User: The target is 8-oxo-dGTP diphosphatase.

Target sequence: MNVCVGGILLKENKLLLGKRAAHRTFYPNVWDIVGGHAESNETPEQTLIRELKEELDVTATAIKLLTVLTSQEPVRHEEYTLYIYLVTEWTNTPRNVLPDEHDSLHWFEIHEALQLDLALPIYTEVFTQLGTLENEIVLERVLPGDDKVVGERKRALFPNHHTRHQSR

Starting binder sequence: MTKEELEEELEEIIEKFLETIESGEDNPEELKRITEEARELMKKVEKHGESFPELERRIFEFTLMMLMMD

Predicted structure:
């Protein structure tokens, strides 16, 4: 199972994004949340703390799981999971430690972030809810499943595959 | 564009990806182009006036896979 994490640093109603480096093979030149792949024996929280230190030179001290995005890879039938965390307290000042990963870091007001060319369009639903939630985000962006059902779904965009387990 | 045209575009993108990966050759320029095509397709579908839920799901899953391969 392929596990990644991402951290959304939030301060004064602004969130920190990195512009993916132009030389990267996948998704160059778009804005993304900072994060990376879990290593063997890491929990998602441990991965997040390590990645933020490696990429931003910060140690996260207040984190909160917002949502989990899961999909099955259509070619090799592998499961991919992305844990998205809110980060509201940290030590040090974020800086771009790995210029091979991001060309730049930038603080955006939430409404500005919604207008960016984002690595995953679903980030707009996540960012929209940041100013109003202290807990888990319920994604309401459902694929309009048919002509009969549009609007107020309260589920993840895809079938409910994610689970929340403190010991996983 | 019609739903069928959008679906054909996705199938072509996936086929290019498979050929590139299965060739065993390191071809980062082709993979970068495939990524750009997938992002443009997602934008076309997002801006379409009609909903295509199964197509949107397929594009999302392909996109997440590519994002996490890097």
């Amino acid at each position: 199972m392929n596990v990644c994490v991402g951290g959304i640093l939030l301060k004064e109603n602004k969130l920190l994004l990195g512009k993916r480096a132009a030389h990267r093979t996948f998704y160059p030149n778009v804005w993304d949340i900072v994060g990376g792949h879990a290593e063997s024996n890491e929990t998602p929280e441990q991965t997040l703390i390590r990645e933020l230190k490696e990429e931003l030179d910060v140690t996260a001290t207040a984190i909160k799981l917002l949502t989990v995005l899961t999909s099955q890879e259509p070619v090799r039938h592998e499961e991919y999971t992305l844990y998205i965390y809110l980060v509201t307290e940290w030590t040090n000042t974020p800086r771009n430690v790995l210029p091979d990963e991001h060309d730049s870091l930038h603080w955006f007001e939430i409404h500005e972030a919604l207008q960016l060319d984002l690595a995953l369009p679903i980030y707009t639903e996540v960012f929209t809810q940041l100013g109003t939630l202290e807990n888990e985000i319920v994604l309401e962006r459902v694929l309009p499943g048919d002509d009969k059902v549009v609007g107020e779904r309260k589920r993840a965009l895809f079938p409910n595959h994610h689970t929340r387990h403190q010991s996983r | 564009m019609t739903k069928e045209e959008l679906e054909e575009e996705l199938e072509e993108i996936i086929e290019k990806f498979l050929e590139t990966i299965e060739s065993g050759e390191d071809n980062p320029e082709e993979l970068k182009r495939i990524t750009e095509e997938a992002r443009e397709l997602m934008k076309k579908v997002e801006k379409h006036g009609e909903s295509f839920p199964e197509l949107e799901r397929r594009i999302f899953e392909f996109t997440l896979m590519m994002l996490m391969m890097d």

Model: Every structure and effect described here is predicted by computation, not measured.

User: What comes of mutating the binder's glutamate 46 to arginine, phenylalanine 60 to tryptophan and methionine 66 to isoleucine?

Model: The design ranks higher and becomes the reference. Glu46 had no lasting contact, whereas Arg46 hydrogen-bonds to the target's Pro121 backbone. Trp60 trades target Phe158 for Leu69, Pro121, Ile122 and His161, while Ile66 stays against target Phe26 and Tyr27. Broader contact may help, but no mutation earns credit alone.

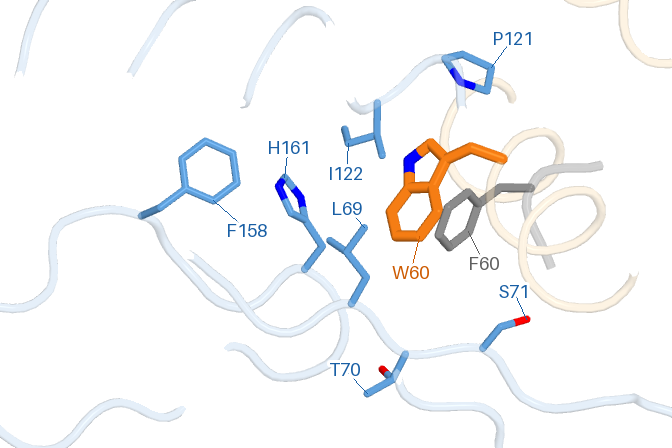
Phenylalanine 60 to tryptophan, old side chain gray and new orange, with target residues including Leu69, Pro121 and Phe158 in blue. These views use one predicted model apiece and draw its polar contacts as dashes; the text follows the consensus of the predictions, so the two can differ.

User: And isoleucine 21 to glutamine, glutamate 22 to leucine and methionine 65 to isoleucine?

Model: These are expected to reduce affinity. Gln21 meets target Val75, and Ile65 keeps target Glu73 and Tyr80 while adding Ser71. Leu22, however, loses the salt bridge to target Arg76, one possible cost.

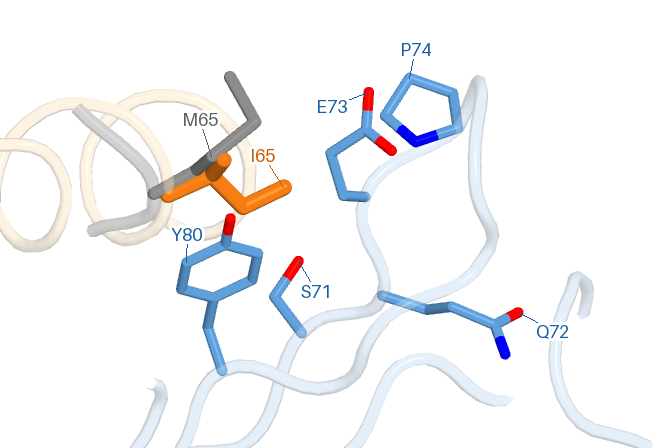
Methionine 65 to isoleucine, with target Ser71, Glu73 and Tyr80.

User: What about threonine 35 to serine, glutamate 61 to lysine and methionine 69 to alanine?

Model: The ranking is about the same, so the reference stays. Ser35 retains target Tyr27, Lys61 retains Ser71 on the target and adds a bond to its Thr70 backbone, and Met69 had little contact to lose.

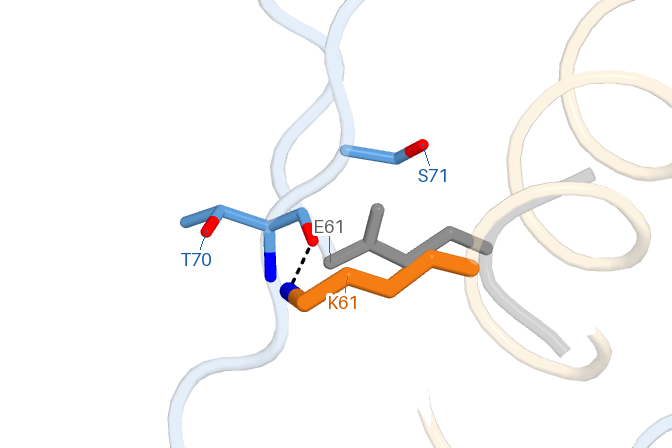
Glutamate 61 to lysine, with target Thr70 and Ser71.

User: Threonine 63 to tyrosine with methionine 68 to arginine?

Model: This is expected to be a far weaker binder. Met68 nestled among target Asn2, Val3, Cys4, Tyr80 and Thr81, of which the arginine keeps only Tyr80. Tyr63 leaves target Tyr27 and Leu120 for Pro121, and the binder shifts. Charge in a largely nonpolar pocket or crowding at 63 could be responsible.

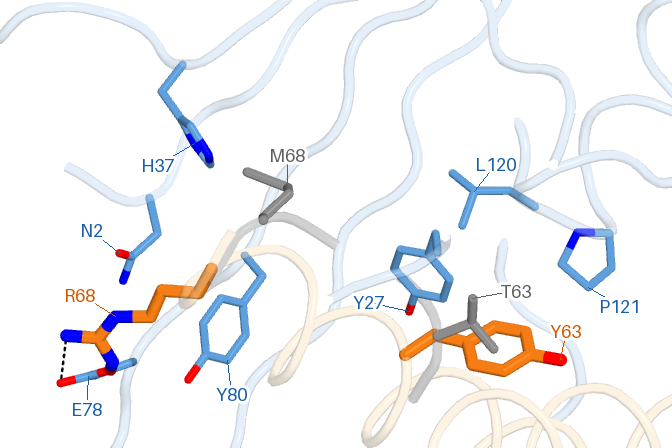
Methionine 68 to arginine and threonine 63 to tyrosine, with target Tyr27, Tyr80 and Pro121.

User: How does arginine 39 to histidine fare?

Model: It is expected to enhance affinity and joins the reference. Arg39 formed a salt bridge with target Asp117; His39 hydrogen-bonds to it instead, keeping target Tyr27 and adding Val30. Binder Lys43 takes over the bridge. A compact ring seems to suit this partly nonpolar spot.

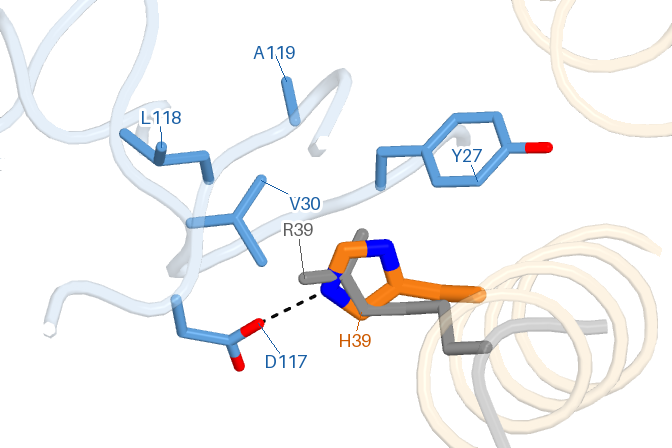
Arginine 39 to histidine, with target Tyr27, Val30 and Asp117.

User: And threonine 63 to phenylalanine?

Model: It ranks far lower. Phe63 lacks the hydroxyl that bonded to target Tyr27 and moves from target Leu120 to Pro121. Binder Thr35 and His39 also lose hydrogen bonds, suggesting that the ring disturbs its surroundings.

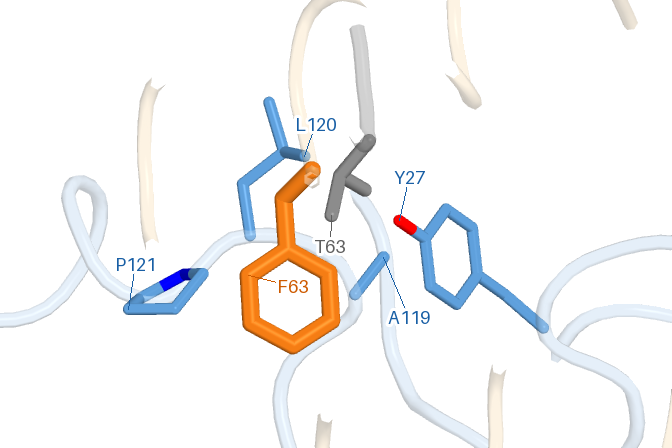
Threonine 63 to phenylalanine, with target Tyr27, Leu120 and Pro121.

User: Aspartate 70 to glutamate?

Model: Predicted affinity is essentially unchanged. Either acid pairs with target Arg20 and Arg24 and rests against Phe26, so the extra length appears tolerated.

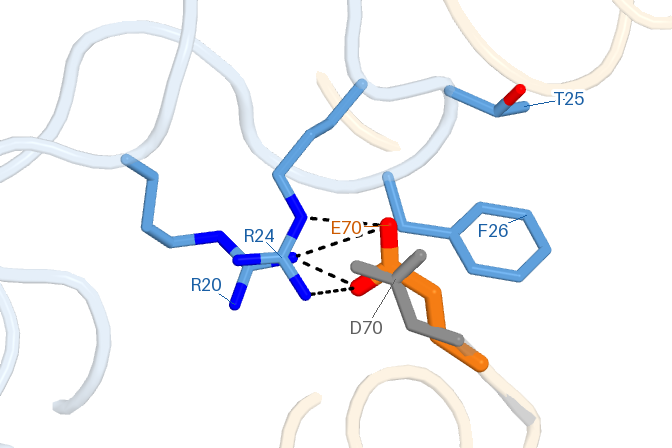
Aspartate 70 to glutamate, with target Arg20, Arg24 and Phe26.

User: What of phenylalanine 17 to isoleucine, histidine 39 to tyrosine and methionine 42 to leucine?

Model: This trial ranks about level with the reference, which stays. Tyr39 covers much the same surface as histidine, adding target Leu118. Leu42 only grazes target Pro121, and Ile17 loses a faint contact with target Phe26. Gains and losses may cancel.

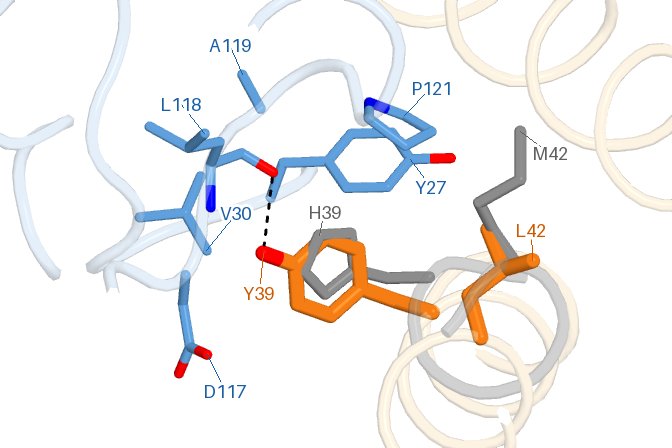
Histidine 39 to tyrosine and methionine 42 to leucine, with target Tyr27, Leu118 and Pro121.

User: Glutamate 36 to tyrosine and methionine 42 to valine?

Model: A weaker binder is expected. Tyr36 loses a marginal contact with target Pro28, while Val42 still reaches target Pro121. Binder His39 loses its hydrogen bond to target Asp117, but the contacts give no clear cause.

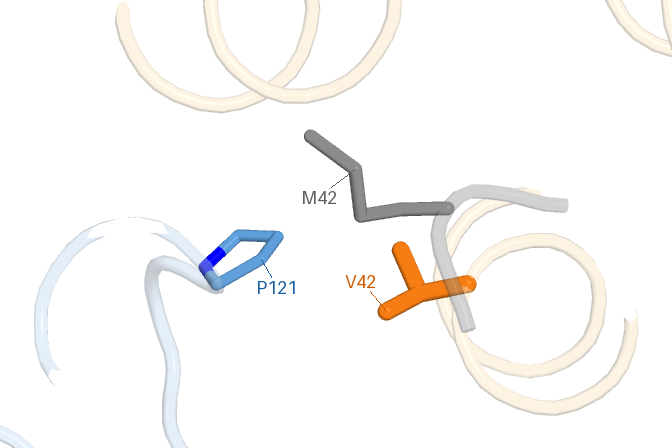
Methionine 42 to valine, with target Pro121.

User: How about arginine 57 to leucine and aspartate 70 to proline?

Model: The pair ranks far lower. Leu57 finds new contacts at target Leu143 and Pro144, but Pro70 gives up the salt bridges to target Arg20 and Arg24, probably the larger effect.

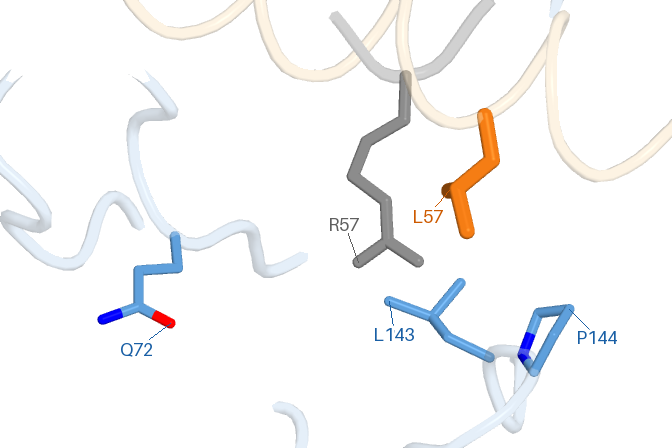
Arginine 57 to leucine, with target Leu143 and Pro144.

User: Lysine 32 to serine, arginine 46 to tyrosine and methionine 68 to glutamine?

Model: Together they are expected to reduce affinity. Ser32 swaps packing against target Thr25 and Pro28 for a hydrogen bond, and Tyr46 preserves contact with target Pro121 and Thr124. Gln68 loses target Asn2 and Val3, so a polar group may fill that pocket less well.

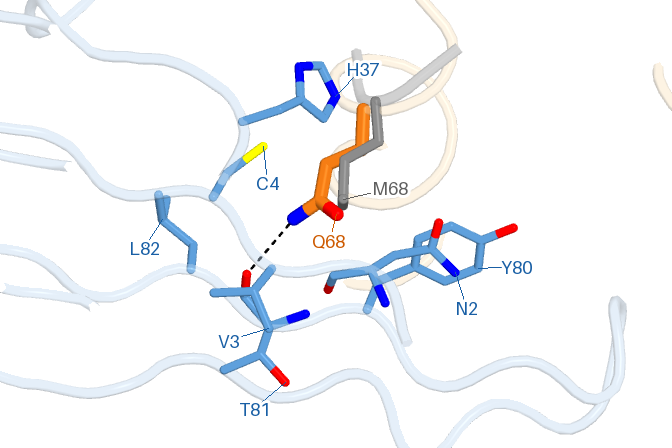
Methionine 68 to glutamine, with target Asn2, Val3, Cys4 and Tyr80.

User: What happens with alanine 38 to histidine plus threonine 63 to phenylalanine?

Model: This is expected to be a far stronger binder and becomes the reference. Ala38 only brushed target Tyr27; His38 hydrogen-bonds to it, while Phe63 lies against target Tyr27, Ala119 and Leu120. Phe63 alone ranked far lower in the same background, so His38 makes the difference, perhaps by replacing the hydrogen bond from Thr63. His38 without Phe63 is untested.

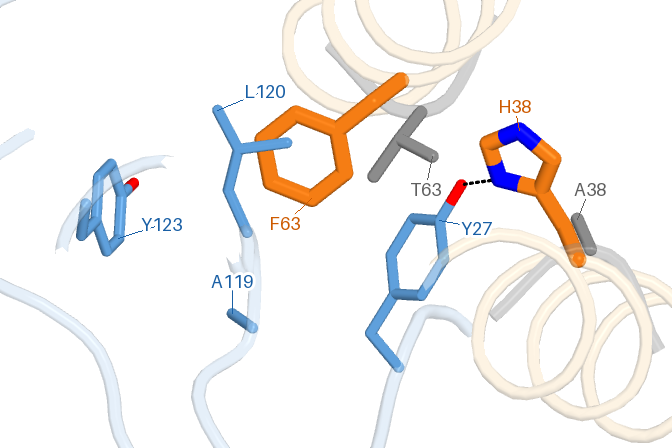
Threonine 63 to phenylalanine and alanine 38 to histidine, with target Tyr27, Ala119 and Leu120.

User: And histidine 38 to glutamine?

Model: That ranks far lower. Gln38 still bonds to target Tyr27, but the binder shifts and its Lys32 and Thr35 lose hydrogen bonds to the target's backbone. Histidine's shape probably matters along with its bonding.

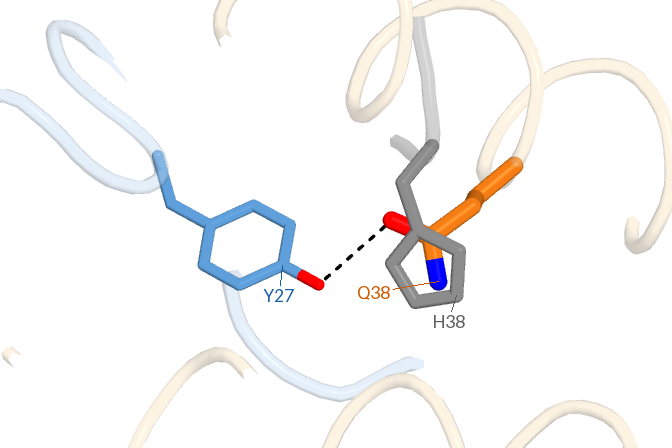
Histidine 38 to glutamine, with target Tyr27.

User: Phenylalanine 17 to tyrosine and valine 45 to isoleucine?

Model: They are expected to reduce affinity sharply. Tyr17 loses phenylalanine's contact with target Phe26, while neither residue at 45 has a lasting target contact. Added bulk might disturb the binder's own packing, though the contacts hardly explain so large a drop.

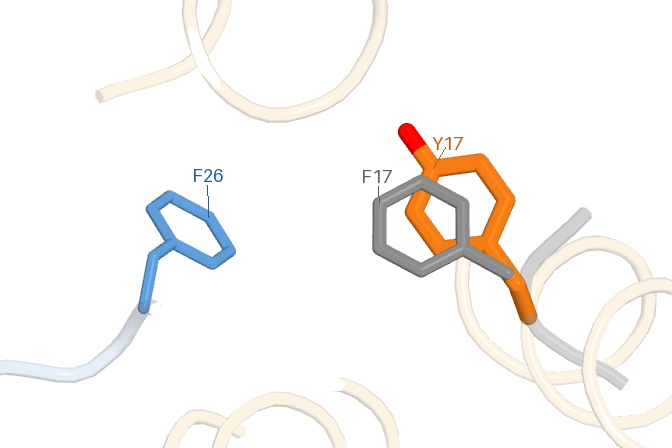
Phenylalanine 17 to tyrosine, with target Phe26.

User: What about threonine 35 to alanine and leucine 67 to serine?

Model: A much weaker binder is predicted. Ala35 stays against target Phe26 and Tyr27 but has no hydroxyl for the latter's backbone. Ser67 loses leucine's contact with target Cys4 and its backbone bond to target His37. Either mutation could be costly.

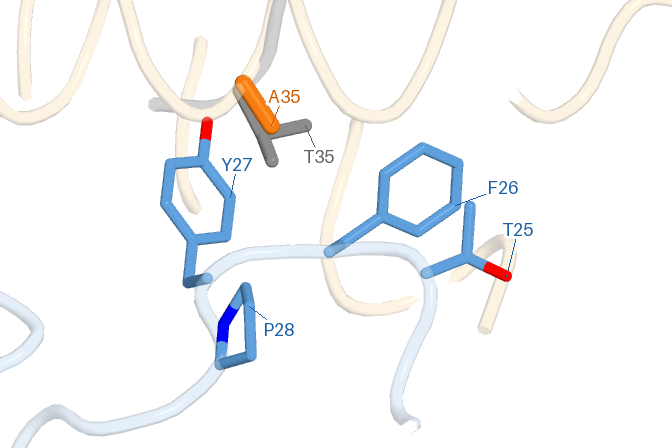
Threonine 35 to alanine, with target Phe26 and Tyr27.

User: Serine 51 to lysine?

Model: The ranking holds steady, and the reference is kept. This loop position makes no lasting target contact with either side chain.

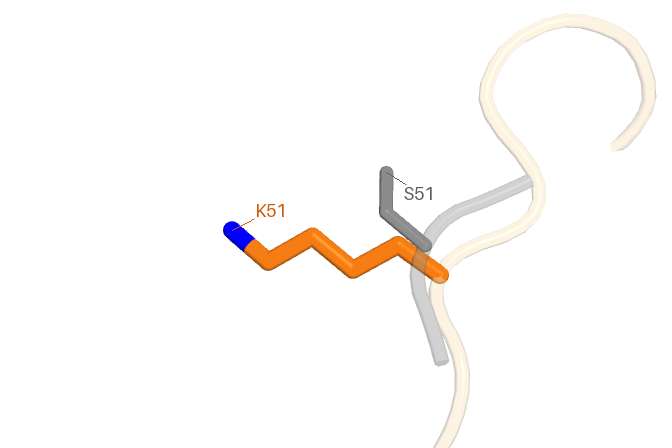
Serine 51 to lysine, with no target residue near enough to show.

User: How does aspartate 70 to phenylalanine do?

Model: It ranks far lower. Phe70 still meets target Phe26 but cannot form salt bridges with target Arg20 and Arg24. Since glutamate was tolerated, negative charge appears to be what counts.

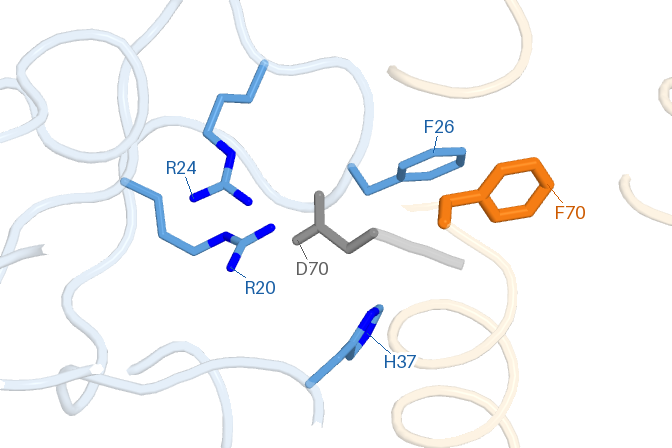
Aspartate 70 to phenylalanine, with target Arg20, Arg24 and Phe26.

User: Methionine 42 to isoleucine with proline 53 to arginine?

Model: This trial is expected to reduce affinity greatly. Ile42 keeps target Pro121, and Arg53 just reaches target Glu125, where proline had no steady contact. Binder His39 and Glu61 lose bonds to the target's backbone, but which mutation is responsible is unclear.

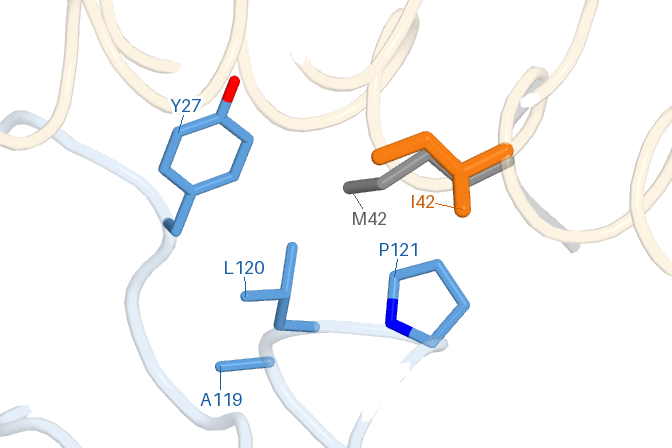
Methionine 42 to isoleucine, with target Tyr27 and Pro121.

User: And leucine 31 to asparagine, threonine 35 to aspartate and lysine 43 to arginine?

Model: The variant ranks far lower. It cannot be placed reliably on the target, so its contacts are unknown. Leu31 and Thr35 covered the target's Thr25 to Tyr27, and Lys43 paired with target Asp117. An amide and an acid may suit that aromatic patch poorly.

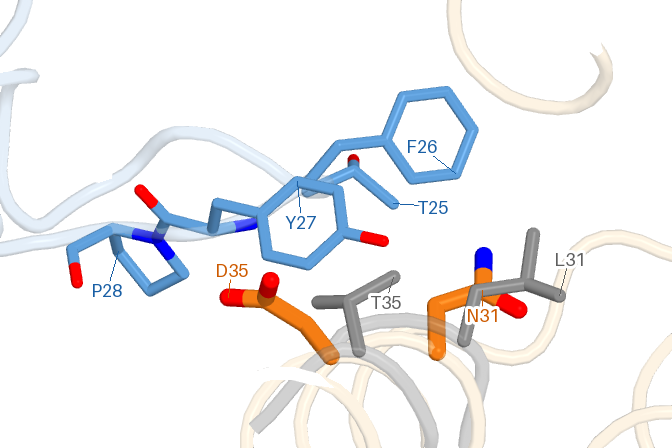
Threonine 35 to aspartate and leucine 31 to asparagine, overlaid on the reference's pose, with target Thr25, Phe26 and Tyr27.

User: Which design is best overall?

Model: The current reference, which ranks far higher than the start and carries the new residues His38, His39, Arg46, Trp60, Phe63 and Ile66.

Its sequence: MTKEELEEELEEIIEKFLETIESGEDNPEELKRITEEHHELMKKVRKHGESFPELERRIWEFFLMILMMD

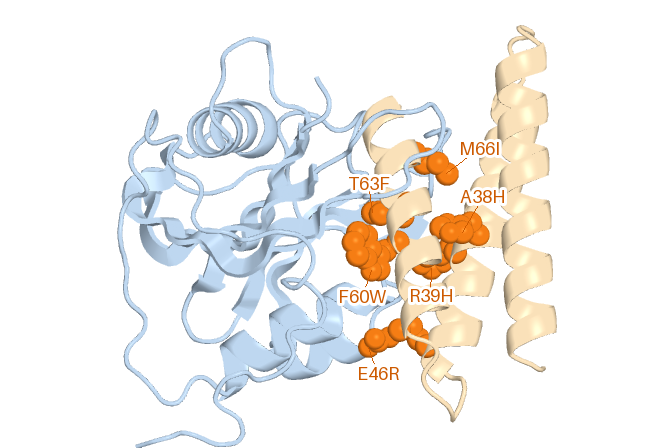
The final complex, target pale blue and binder pale orange, with side chains that differ from the start as orange spheres.

User: What does this target want from a binder?

Model: The predictions favor an interface carried by the binder's second and third helices. Around target Phe26 and Tyr27, they favor nonpolar side chains at binder positions 17, 31 and 66, a hydroxyl at 35, a ring such as histidine at 39, and His38 together with Phe63. An acid at 70 suits target Arg20 and Arg24.

With less certainty, since these mutations came in groups, they favor binder Leu67 and Met68 near target Cys4, binder Met42 and Arg46 beside target Pro121, and binder Trp60 against target Leu69.

They disfavor removing the charge at 70, a large ring at 63 without His38, and probably polar replacements at 31, 67 or 68 and valine or isoleucine at 42.